# Nanobody substitutions at a helical site on a Shewanella protein

An aspartate, one helical turn from an arginine and flanked by hydrophobic side chains, marked the site on the target, an Immunity protein 30 domain-containing protein from Shewanella. All structures and outcomes described here were computed, not measured by experiment.

Target sequence (possibly a single domain): MKLIEIVKGFPRQENVASFKQCIKGLTDEELLRLTIPLLDEIEGRARICLIKVLSTALKYESSFMVILDIGCRKKLVSEIGEWLKFLVPRIKLKEFVKLVNGYKEHDVEIVSIILYKLQFILDEEQLKKFE

Starting nanobody (VHH) sequence: EVQLQASGGGLVQAGGSLRLSCAASRSIYFLSQSGWYRQAPGKQRELVASINSDGITNYPDSVKGRFAISRDNAENTVYLQMNSLKPEDTAVYYCNTRDYYGRDFWGQGTQVTVSS

Residues were numbered sequentially along each chain, not by an antibody scheme. In the starting model that aspartate, target D69, formed a salt bridge with binder R26 in CDR1. CDR2 lay against target E29, and the CDR3 tyrosines reached from there to target D40. Each design was made from, and compared with, the best one so far, called the template.

## The loops around target E29 and its neighbors

The first design, S32T/N52D, changed a CDR1 serine and a CDR2 asparagine that both rested against target E29. Predicted binding was greatly reduced, and the binder could not be placed reliably. A new carboxylate beside E29 may have been repelled, or the branched threonine may have fitted badly, but the effects were not separated.

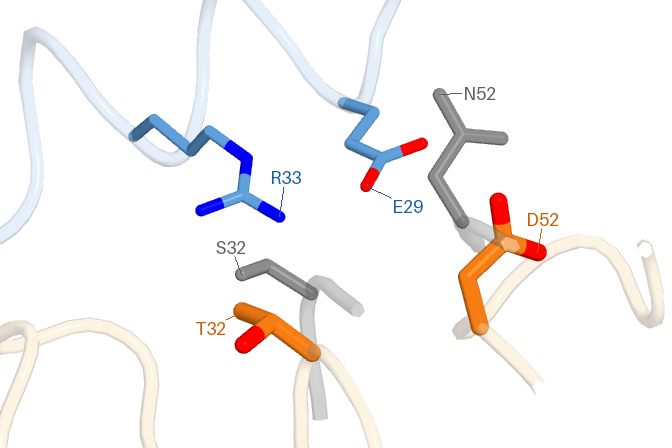
S32T/N52D near target E29 and R33, with old side chains in gray, new ones in orange and target residues in blue. Each close-up shows one of several predicted models, with close polar atoms joined by dashes; some don't hold up in repeat predictions, and the text doesn't count them.

S27T added a methyl group to a CDR1 serine that had no consistent contact with the target. The substitution was computed to be strongly unfavorable, and no dependable binding geometry emerged. The contacts did not explain this result.

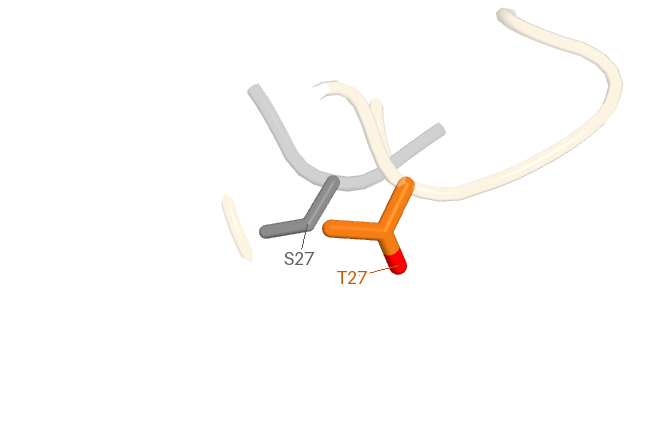
S27T laid onto the template's pose, with no target residue close enough to be drawn.

R26H/Y100D altered CDR1 and CDR3 together. Binder R26 had paired with target D69, close to the like charge of target R73, while binder Y100 had lain across target E29, L32, R33, I36 and V66. This design was a far poorer predicted binder, with an uncertain placement. Histidine, shorter and mostly neutral, would be unlikely to keep the salt bridge, and aspartate would put a charge against a largely hydrophobic patch. Either could have been responsible.

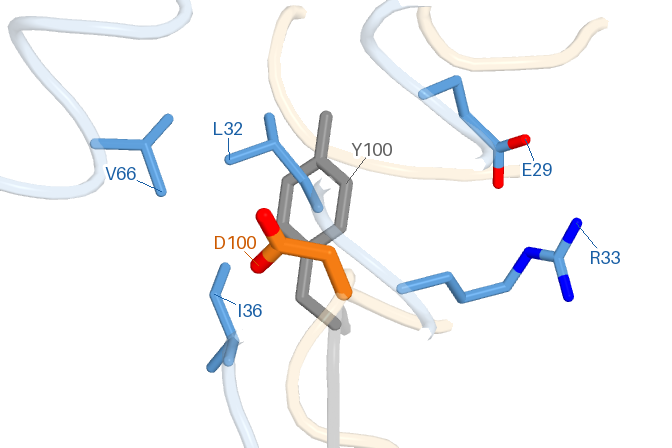
Y100D laid onto the template's pose, with target E29, L32, R33, I36 and V66.

D54L replaced a CDR2 aspartate that hydrogen-bonded to target T27 and sat against the similarly charged target E29. The design was less likely to bind, by the model, and had no well-defined pose. In this template, losing the hydrogen bond may have cost more than removing the repulsion gained.

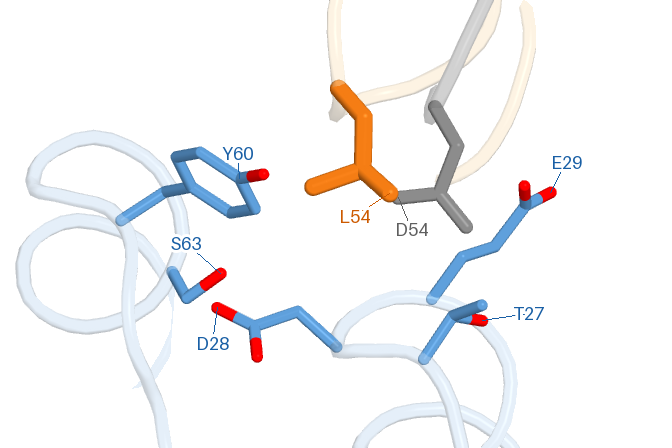
D54L with target T27, D28, E29, Y60 and S63.

S32I put a larger, hydrophobic side chain in place of the CDR1 serine touching target E29. The modelled interface deteriorated sharply, leaving no trustworthy arrangement of the chains. Isoleucine branches near the backbone, as does the threonine tried earlier, which suggested limited room at this position.

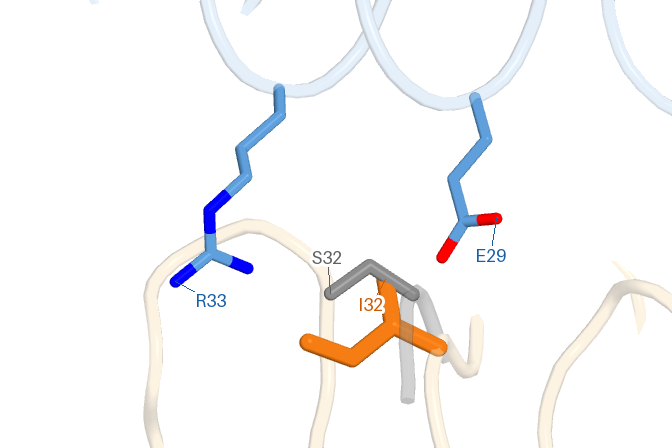
S32I with target E29 and R33.

## The surfaces around target D69 and D40

F30S/D54L was again made from the starting nanobody. The ring of binder F30, in CDR1, had leaned on target V66 and D69, and binder D54 had contacted target T27 and E29. Predicted binding was greatly improved, and this design became the template.

The binder shifted on the target. Its S30 fitted against target V66, D69 and I70, hydrogen-bonding to D69 through both backbone and side chain, and its L54 met target E29 and S62. Binder S27 gained a hydrogen bond to D69, binder Y29 moved from target S62 to D69, and binder R26 settled against target R73. Binder S32 and N52 drew away from E29. Since D54L alone had been unfavorable, F30S made the difference, at least with leucine present. Exchanging the ring for a small hydroxyl probably let CDR1 close around the D69 carboxylate.

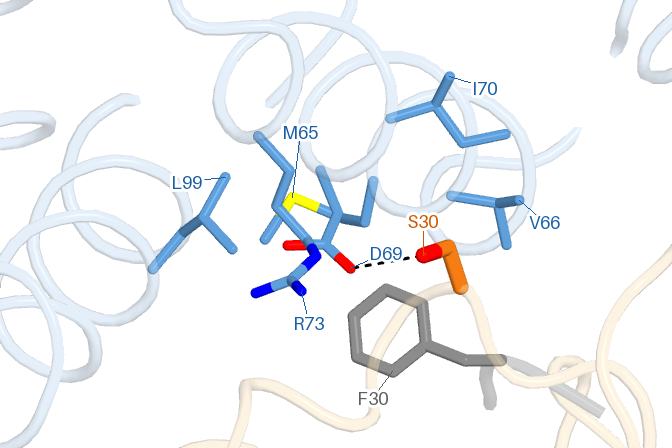
F30S with target M65, V66, D69, I70, R73 and L99.

S27T was then tested in the new template, where the binder serine hydrogen-bonded to target D69. The design was much less likely to bind, by the model, and its position on the target was unresolved. Threonine retains a hydroxyl, so the contacts offered no clear cause.

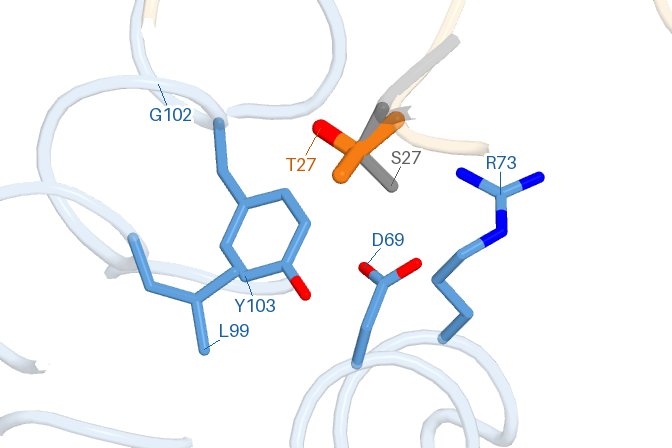
S27T laid onto the template's pose, with target D69, R73, L99, G102 and Y103.

Y101A shortened a CDR3 tyrosine that lay against target P37 and D40 and hydrogen-bonded to the latter. Predicted binding was severely reduced, and no reliable complex was obtained. Alanine has neither a ring to cover the proline nor a hydroxyl for the carboxylate, so this end of the interface probably lost its anchor.

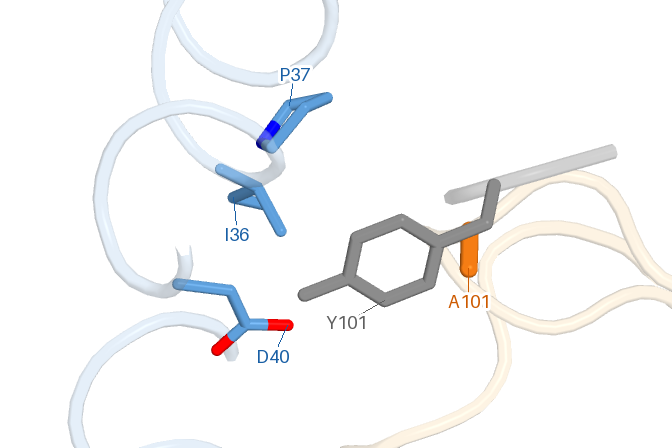
Y101A laid onto the template's pose, with target I36, P37 and D40.

S30L exchanged the CDR1 serine that hydrogen-bonded to target D69 and touched target V66 and I70. It was computed to be highly unfavorable. The pose shifted, and the leucine contacted target M65, V66 and D69 without hydrogen bonds. Binder S27 lost its bond to D69, and binder Y29 left target D69 and L99, although binder Y101 gained contact with target I36. Like the original phenylalanine, leucine appeared too bulky and nonpolar for a close approach to the aspartate.

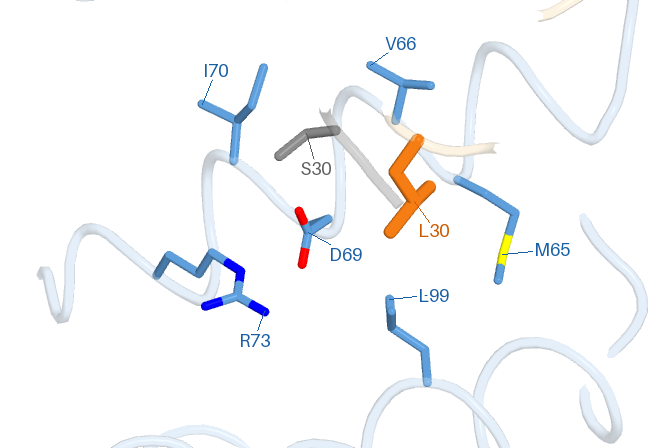
S30L with target M65, V66, D69, I70, R73 and L99.

S30N/Y101H made polar substitutions for the binder serine bonded to target D69 and the binder tyrosine at target P37 and D40. The result was a much poorer predicted binder that could not be positioned with confidence. Both new residues can donate hydrogen bonds, so size and geometry probably mattered beyond polarity. Asparagine is larger than serine and histidine is shorter than tyrosine, but neither could be blamed individually.

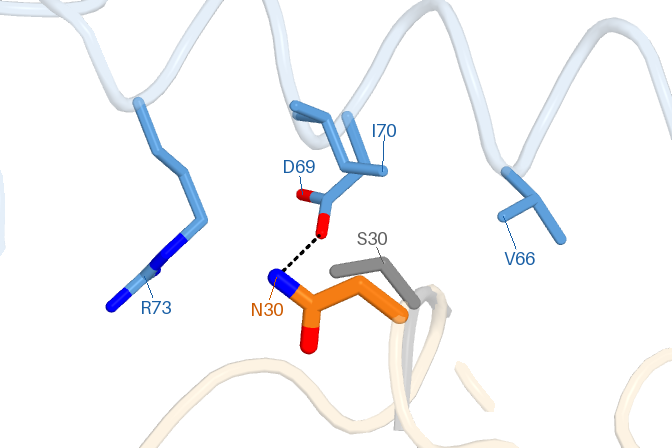
S30N with target V66, D69, I70 and R73.

## CDR2 and the flanks of CDR1

N52S shortened a CDR2 asparagine that by now only grazed target E29. The substitution was computed to be favorable and was carried into the template. The serine made no persistent target contact, so direct interactions did not account for the gain. A smaller side chain may have been easier to accommodate beside E29.

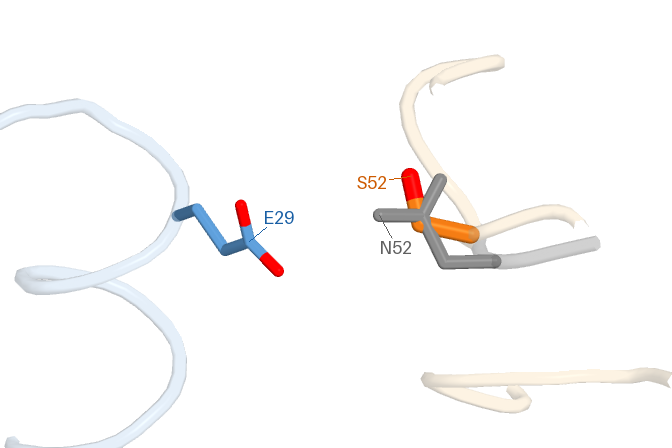
N52S with target E29.

S27T/S32A changed two CDR1 serines, of which S27 hydrogen-bonded to target D69 and S32 no longer had a stable partner on the target. The modelled interface improved, and the design became the template.

Binder T27 kept the bond to D69 and also lay against target G102 and Y103, while binder A32 brushed target R33. New hydrogen bonds joined binder Q33 to target R33 and binder S52 to target E29. The threonine methyl may have added useful packing, and the small alanine may have let its neighbors approach the target. S27T alone had been strongly unfavorable in earlier templates, so its acceptance here probably depended on S32A, N52S or both.

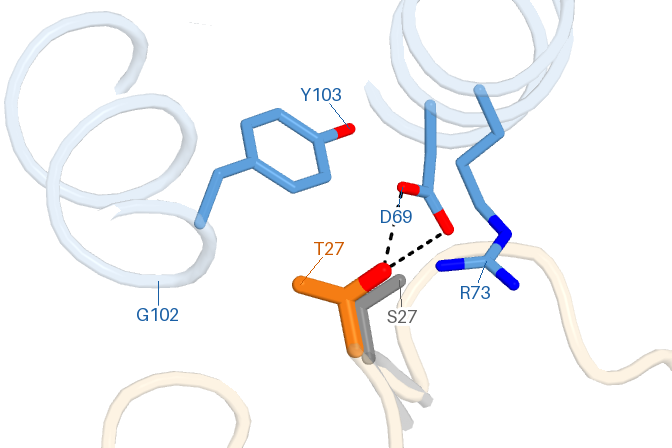
S27T with target D69, R73, G102 and Y103.

T27S/L54D restored two starting residues. Binder T27 had contacted target D69, G102 and Y103, and binder L54 had nestled among target D28, E29, L32, S62 and S63. Predicted binding was greatly reduced.

The serine kept D69 and Y103 but lost G102, and the aspartate only skimmed S62. The hydrogen bonds from binder Q33 and S52 disappeared, although binder Y100 gained one to target E29. In this pose, a carboxylate at binder position 54 was plausibly repelled by target D28 and E29, but its share of the loss was not isolated.

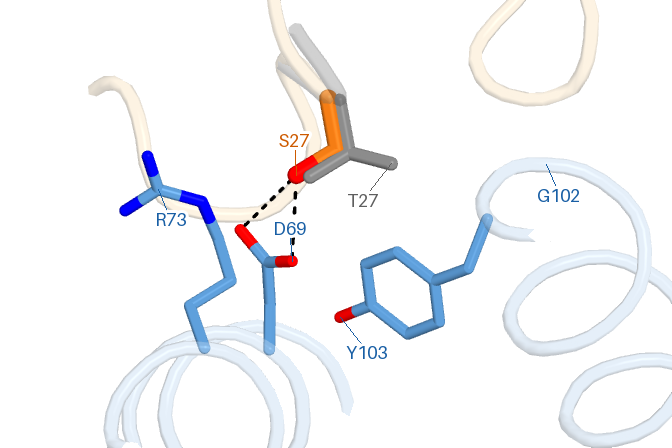
T27S with target D69, R73, G102 and Y103.

## Along CDR1

I28T placed a smaller, polar side chain at a CDR1 position with no sustained target contact. The design was far less likely to bind, by the model. The threonine did not engage the target either, yet binder S52 lost its hydrogen bond to target E29. The isoleucine may have supported the shape of the loops, though the contacts alone did not explain so large an effect.

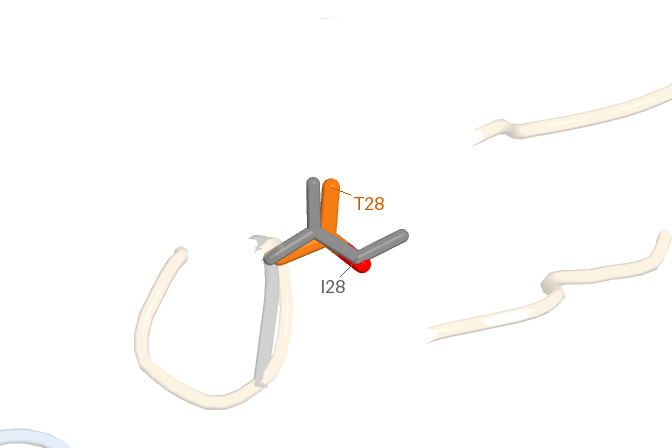
I28T, with no target residue near enough to be drawn.

T27S/Q33S shortened both the binder threonine at target D69, G102 and Y103 and the binder glutamine bonded to target R33. The modelled interface deteriorated markedly. Binder S27 retained only its bond to D69, binder S33 had no lasting target contact, and binder S52 lost its bond to target E29. Serine was probably too short to stand in for glutamine, and the lost threonine packing may also have contributed.

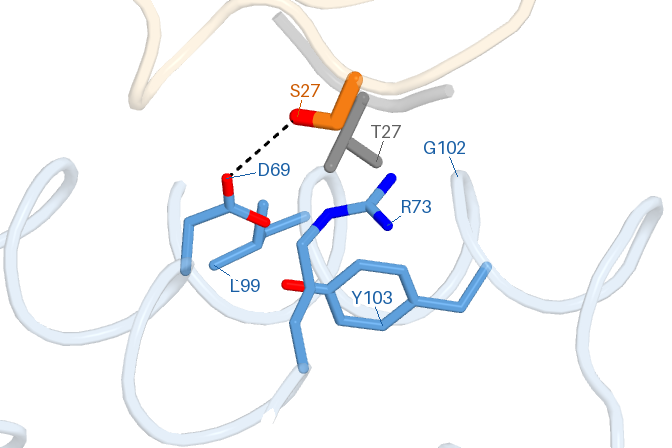
T27S with target D69, R73, L99, G102 and Y103.

Y29L replaced the CDR1 tyrosine that spanned target M65, D69 and L99. It was computed to be very unfavorable, and the model gave no dependable pose. Leucine is hydrophobic but probably lacked the reach and flat face needed to cover this patch.

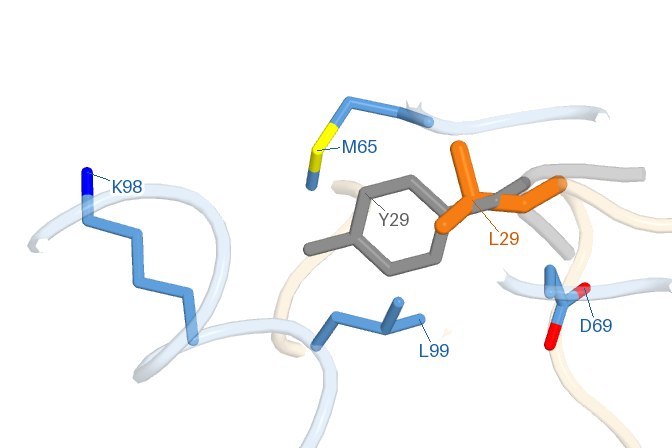
Y29L laid onto the template's pose, with target M65, D69, K98 and L99.

## The whole interface

The best design overall carried S27T/F30S/S32A/N52S/D54L. It was a far better predicted binder than the starting nanobody, and its interface was modelled with confidence.

Final sequence: EVQLQASGGGLVQAGGSLRLSCAASRTIYSLAQSGWYRQAPGKQRELVASISSLGITNYPDSVKGRFAISRDNAENTVYLQMNSLKPEDTAVYYCNTRDYYGRDFWGQGTQVTVSS

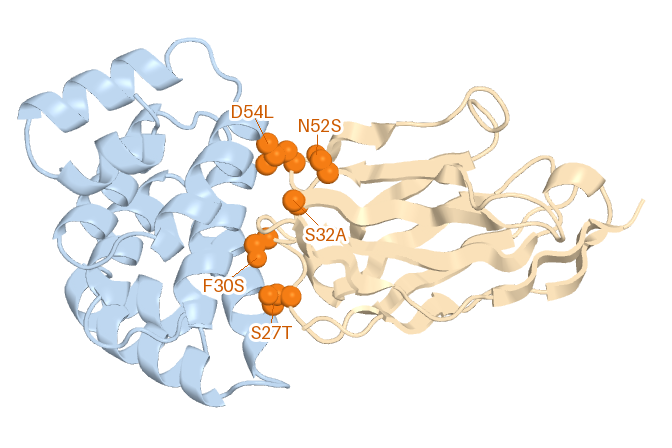
The whole final complex, with the target in pale blue, the binder in pale orange and side chains that differ from the start as orange spheres.

The predictions favored a binder that surrounded target D69 with polar partners: a positive charge at position 26, a hydroxyl at 27 and, most clearly, a small serine at 30. Threonine at 27 was favored only alongside binder A32 and S52. Tyrosines covered the neighboring surfaces, with binder Y29 on target M65 and L99, binder Y100 on target L32, I36 and V66, and binder Y101 on target P37 and D40, although Y100 was never changed alone. Near target E29 and R33, the preferred binder had small residues at 32 and 52, a long hydrogen-bonding glutamine at 33 and, once S30 was present, leucine at 54.

On the binder, the predictions argued against bulky hydrophobic residues at 30, branched residues at 32, smaller replacements for the interface tyrosines, and threonine in place of I28, even though that residue lay outside the contact surface. Designs that introduced aspartate at 52, 54 or 100 were also disfavored, always with a second substitution, suggesting that added negative charge near target E29 was best avoided.